Biochemist: The target is the Mu-like prophage protein gp36 from Pseudomonadota, possibly just one domain of it.

Target sequence: MITLQDLIDRFSEQEIAQLTDKVNYQVIDETVVNQAIKDALGEVESKLNSTGLVFRDDRGVLSYRVDGVVMPTPDSLILKACDIARYYLYENGVIDIVQKRYDYALKWLGEVKDDPRMLTGKKDDDDKDNHAKASIVVMPNRPPSMWE

Starting binder, a 91-residue minibinder: NSSSSLSSAYYAKYARKMRRNPKLYDRYYRRLKRIYKEGAEKNRKELARILKKAFGYNETSLDAALRELKDKKNFKAFLKAFKRILRLARQ

Here is the predicted structure of the unmutated complex.
Amino acid sequence: MITLQDLIDRFSEQEIAQLTDKVNYQVIDETVVNQAIKDALGEVESKLNSTGLVFRDDRGVLSYRVDGVVMPTPDSLILKACDIARYYLYENGVIDIVQKRYDYALKWLGEVKDDPRMLTGKKDDDDKDNHAKASIVVMPNRPPSMWE
Amino acid sequence: NSSSSLSSAYYAKYARKMRRNPKLYDRYYRRLKRIYKEGAEKNRKELARILKKAFGYNETSLDAALRELKDKKNFKAFLKAFKRILRLARQ
């Protein structure tokens, strides 16, 4: 469902290397990444299994399915799975933004479970598929530094 | 439609894309029918190229789809889904 390249595209090679390379923080440890992906996809499966939109095959590969047919994974689901996987890469405490995106990803998966049309789209609302990303961007963060 | 078929709404997204060039996607459908008859493994490279171009499969979803399409029952279900999308594109 997601790959190391998806994490690199979303977060950067440098960030993933810093989270996974225990020696020099410069070279990505793919074994660590693959375990974090496995754990993230376990959470996705746990939330969406009842919807019929995800399926784990006999080799353990999780895929997006519509009407029993393997289809391209929606970008919104890829993004949320990447947020969860990055959360699992943190060993010694999680910074606020990573924790907030993880919490939102789990909430969002619960909302998809309750209304799968958030993922598949509505017949009349196909043109509005970017709405969820805009909502995340506008959520308020902490105020700027107090020393200004 | 009450409770709206999830598959019907999802396929409308692809139907909008294919409506812009119906002759192209009719050719893809015919090529996939030929690949179905000849065998997916024999034609894996052409099958992968069509899946990427017509549907936008990425590396992970493409590998999962190609694996599933080795089974002719699954390939027939995929062709049925594609035919339904083409029908929606003609609305």

Where is the site?

Structural biologist: Mainly along the target's R65–T73 loop, with neighbouring patches around R59 and P116–K123. All structures and mutation effects here are computed, not measured. Each variant is compared with the best design so far, the baseline.

Biochemist: Binder Y11 rests on target V66, and binder R84 grazes target D67. Is Y11R/R84Y bad news for binding?

Structural biologist: Yes, very bad in the prediction. No reliable pose emerges, so I can't tell which mutation is responsible.

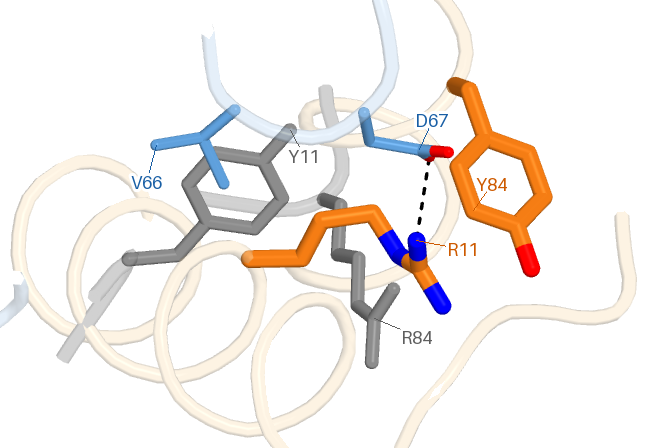
Y11R/R84Y near target V66 and D67, with old side chains gray, new ones orange and target residues blue. Here and below, any dashes link polar atoms that lie close in one sampled model; the text goes by what most predictions agree on, which may be fewer bonds.

Biochemist: Binder F78 leans on target V69, which binder A81 only brushes. Does binding survive F78Y/A81G intact?

Structural biologist: No, it's predicted to weaken. Y78 still meets target V69, but G81 loses touch and the binder shifts. Glycine may loosen the helix.

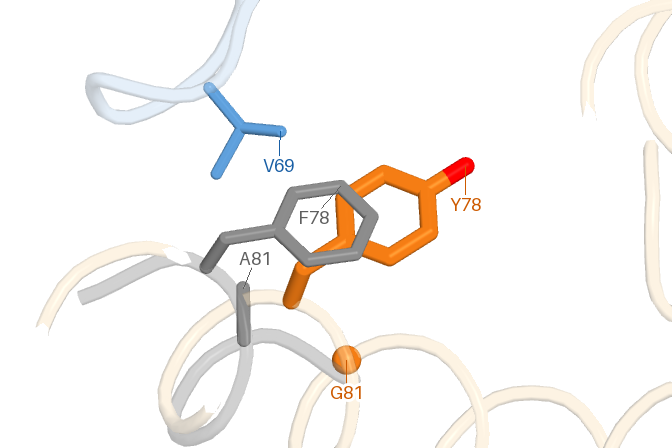
F78Y/A81G beside target V69.

Biochemist: Binder S4 has no steady contact, and A81 has that light touch on target V69. Would S4E/A81F give a stronger or weaker binder?

Structural biologist: Stronger, as modelled, and it becomes the baseline. F81 covers target V69 and M71, although binder Y11 leaves target V66. E4 makes no lasting contact, so the added hydrophobic packing is the likelier cause.

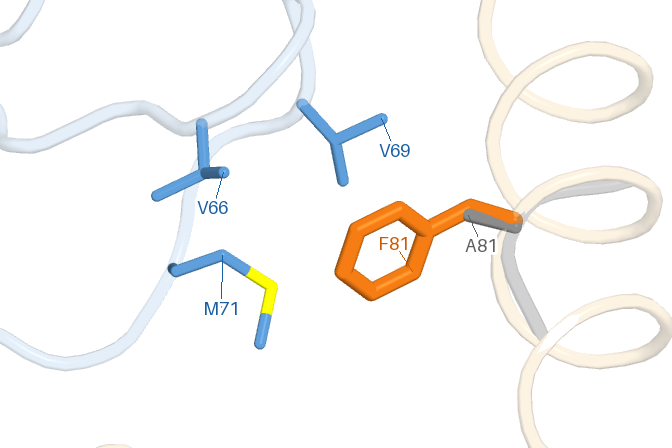
A81F with target V66, V69 and M71, the old binder laid onto the new pose.

Biochemist: Binder Y10 touches target V66, M71 and T120, with a backbone hydrogen bond to the last. Binder E41 has no steady partner. How is binding affected by Y10T/E41D?

Structural biologist: Positively, the prediction says, so both are kept. T10 retains only target V66, D41 stays unengaged, and binder S61 gains target P72. More contacts are lost than gained, so they don't explain the improvement.

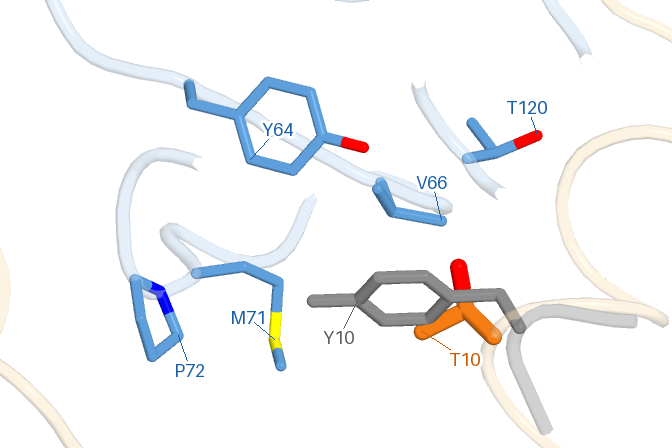
Y10T among target Y64, V66, M71, P72 and T120.

Biochemist: Binder Y57 lies against target V70, M71 and P72 and hydrogen-bonds to V70's backbone. Binder A65 also meets target V70. Is Y57W/A65I bad news?

Structural biologist: Yes, predicted binding falls sharply, with no trustworthy pose. Either larger side chain could crowd the target loop.

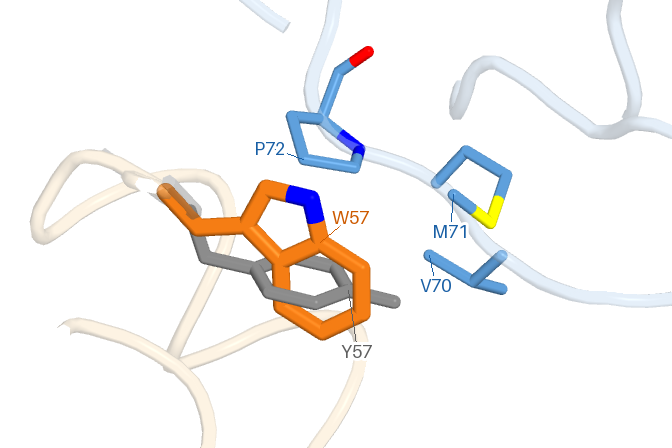
Y57W by target V70, M71 and P72, the variant laid onto the earlier pose.

Biochemist: Binder E68 forms a salt bridge with target R65 and, like Y57, touches target V70. Does binding survive Y57F/E68L?

Structural biologist: No, it's computed to be far weaker. Both new residues keep their hydrophobic contacts, but the hydrogen bond and salt bridge vanish and the pose moves. Either polar link could matter.

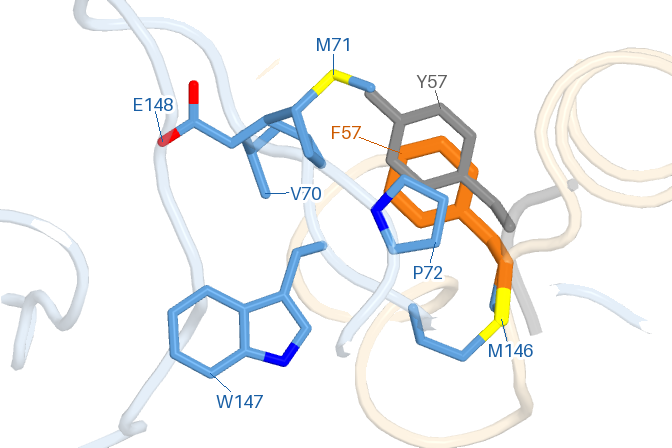
Y57F with target V70, M71 and P72.

Biochemist: Binder F55 now just skims target M71 and P72, and binder N58 skims target I78. Stronger or weaker with F55L/N58I?

Structural biologist: Much weaker, by prediction. L55 only grazes target P72, and I58 holds no contact. Such small losses hardly explain it; perhaps these residues shape the binder loop carrying Y57.

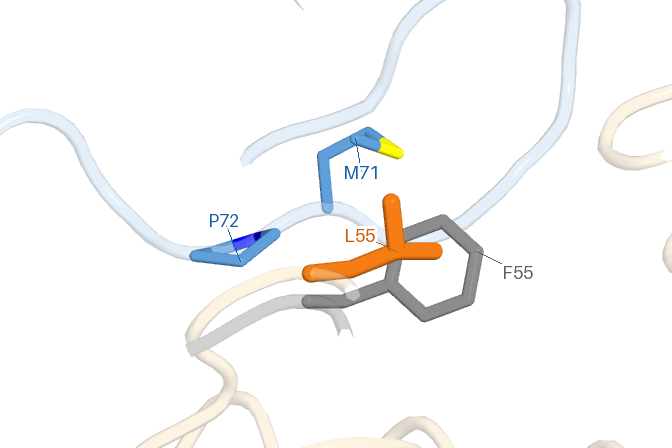
F55L near target M71 and P72.

Biochemist: Binder Y14 sits on target M71, and R84 still grazes target D67. What does Y14V/R84D do to binding?

Structural biologist: It lowers predicted binding. V14 scarcely reaches target M71, D84 has no partner, and the binder shifts. Valine may be too short, or aspartate unwelcome near target D67.

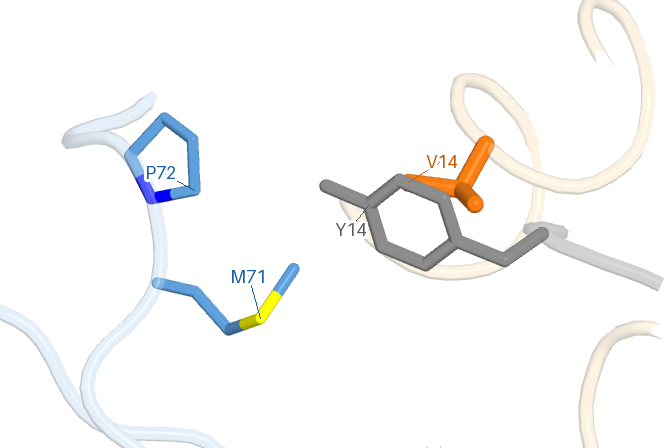
Y14V beside target M71 and P72.

Biochemist: Binder R16 makes a salt bridge with target D125, while binder R20 has no regular contact. Is R16H/R20M bad news?

Structural biologist: Neither good nor bad in the model, so the baseline stays. Neither new residue engages the target, suggesting that this bridge contributes little.

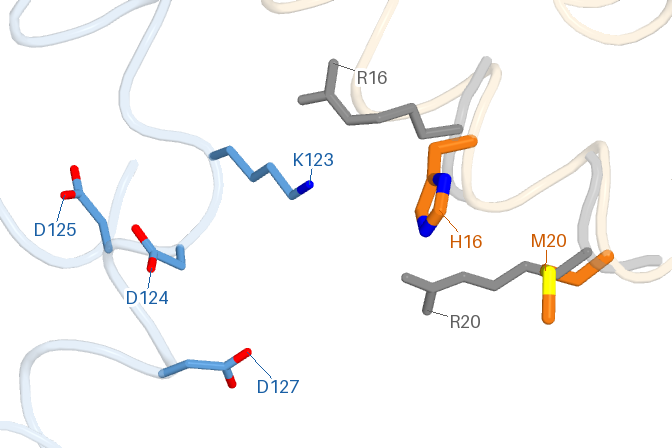
R16H/R20M with target K123, D124, D125 and D127.

Biochemist: Binder L6 nestles against target P116 and R117, and binder A65 against target V70. Does binding come through L6E/A65M intact?

Structural biologist: No, it's expected to weaken. E6 loses contact, M65 still touches target V70, and the pose changes. Lost packing at binder position 6 or extra bulk at 65 could be responsible.

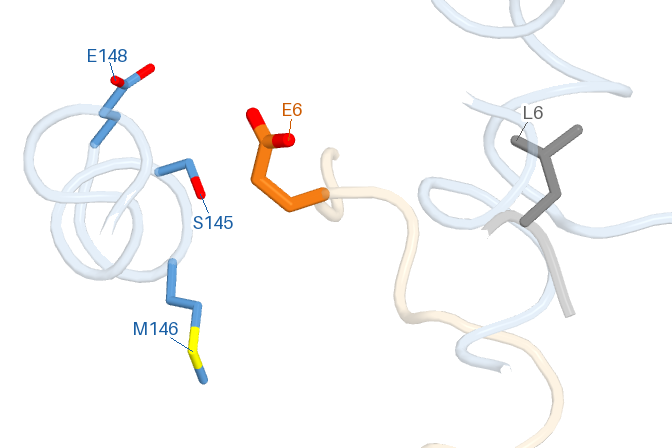
L6E with target S145, M146 and E148, the old binder laid onto the new pose.

Biochemist: Binder Y11 now hydrogen-bonds to target D67, and binder R67 lies against the like-charged target R59. Would Y11F/R67K be stronger or weaker?

Structural biologist: Far weaker, as computed. F11 loses contact and the binder shifts, although K67 gains a salt bridge to target D58. I suspect the missing hydroxyl, but it isn't changed alone.

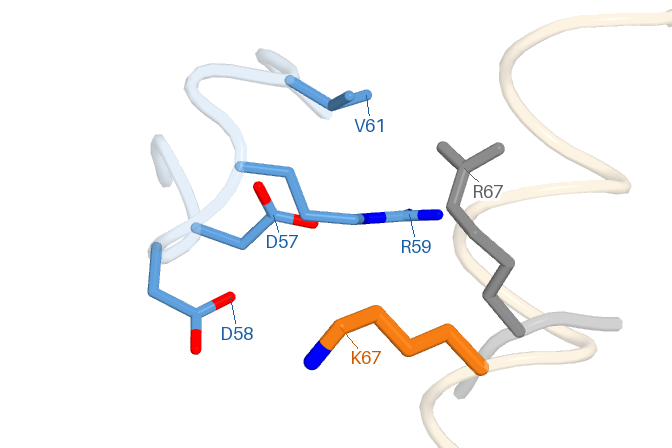
R67K among target D57, D58, R59 and V61.

Biochemist: Back to binder L6, on target P116 and R117, and binder E68, on target R65 and V70. How is binding affected by L6A/E68F?

Structural biologist: It isn't really, in the prediction, and neither is kept. A6 touches target P116 and its backbone bonds to target T120. F68 trades the salt bridge for packing on target R65, V69 and V70. That bridge looks replaceable, which points toward Y57F in the earlier Y57F/E68L loss.

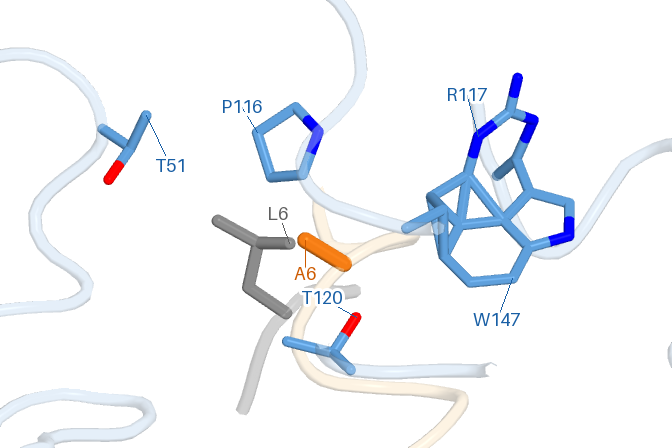
L6A near target T51, P116, R117 and T120.

Biochemist: Is L6D/S8Q bad news? It replaces the same leucine, plus binder S8, which has no steady contact.

Structural biologist: No, predicted binding is about level, so the baseline stands. The pose shifts, but D6 makes the same contacts as A6, and Q8 stays free. An acid is apparently tolerable here, making A65M more suspect in L6E/A65M.

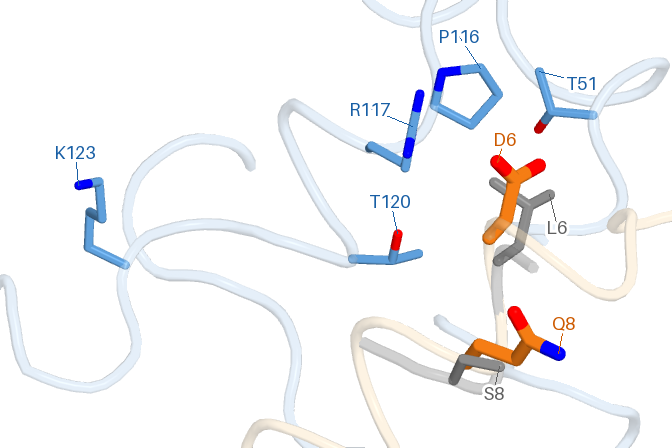
L6D/S8Q with target P116, R117, T120 and K123.

Biochemist: Binder A77 brushes target V69, and binder F78 rests on it. Does binding survive A77L/F78L?

Structural biologist: Yes, it's predicted to improve, and this becomes the baseline. L77 reaches target G68, while L78 largely releases target V69. Binder F55 settles onto target M71 and P72, and binder S7 bonds to target D67, though binder T10 and S61 lose packing. Together the leucines may seat the loop better.

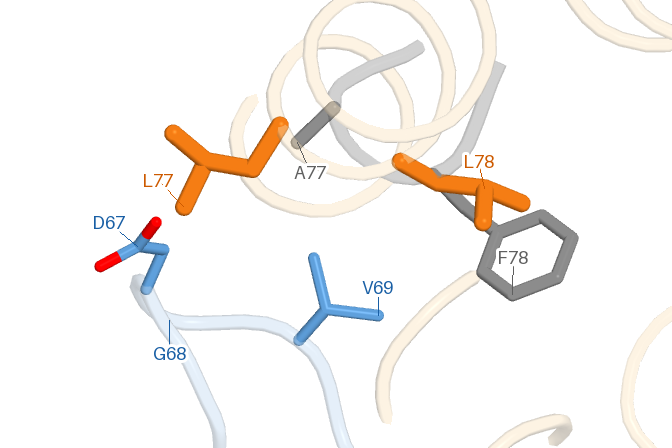
A77L/F78L along target D67, G68 and V69.

Biochemist: With binder S7 making that bond and binder Y14 on target M71, is S7Q/Y14V stronger or weaker?

Structural biologist: Weaker, as modelled. Q7 loses the bond, V14 hardly touches target M71, and the shifted binder lifts L6 off the target. Both Y14V variants fare worse, suggesting that the ring's reach matters.

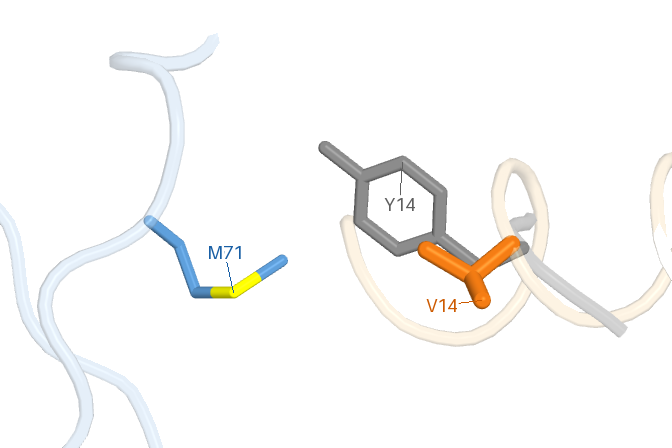
Y14V beside target M71, the old binder laid onto the new pose.

Biochemist: Binder E4 has no steady contact. Binder E68 pairs with target R65, touches target V70 and lies near the like-charged target D57. How does E4S/E68S affect binding?

Structural biologist: Hardly at all, by prediction, and it isn't kept. S4 is unengaged and S68 only grazes target V70. Losing the bridge may be offset by relieving the repulsion.

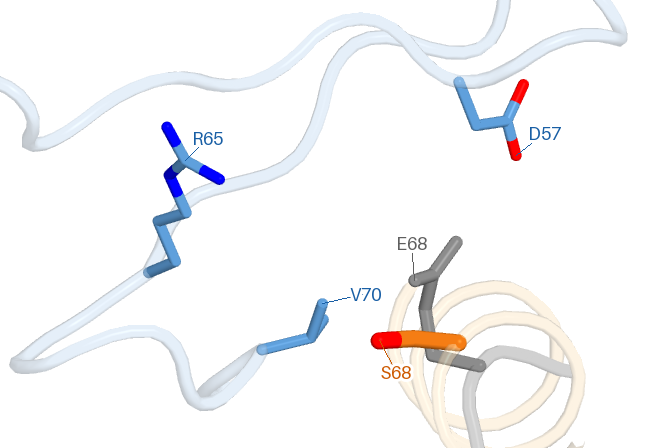
E68S with target D57, R65 and V70.

Biochemist: Which design is best overall?

Structural biologist: The one carrying S4E/Y10T/E41D/A77L/F78L/A81F. Its interface is confidently modelled, and its predicted binding is far better than at the start.

Final sequence: NSSESLSSATYAKYARKMRRNPKLYDRYYRRLKRIYKEGADKNRKELARILKKAFGYNETSLDAALRELKDKKNFKLLLKFFKRILRLARQ

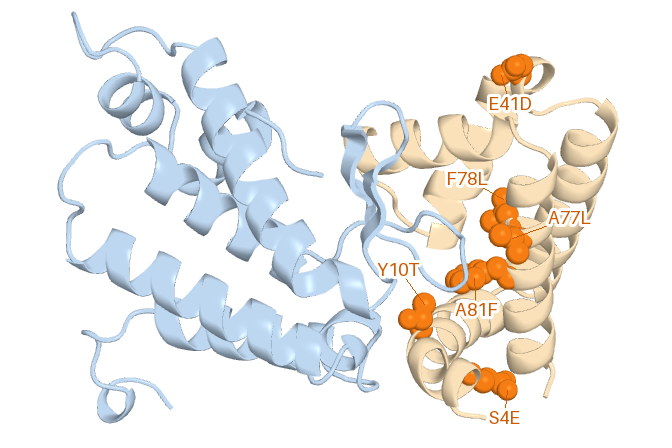
The final complex, target pale blue and binder pale orange, with side chains that differ from the start as orange spheres.

Biochemist: So what does this target want from a binder?

Structural biologist: The predictions favor hydrophobic cover for the target's V66–P72 stretch, from binder F81, Y14, F55 and Y57, with leucines at 77 and 78. They favor tyrosines at binder 57 and 11, whose hydroxyls can bond to target V70's backbone and target D67. A small residue suits binder position 65, and threonine works at 10. Binder positions 4, 6, 16 and 68 look more forgiving, and the salt bridges from 16 and 68 seem dispensable.

They disfavor removing those hydroxyls, shrinking binder Y14 or F55, glycine at 81 and bulk at 65. Since the mutations come in pairs, each single-residue preference remains an inference.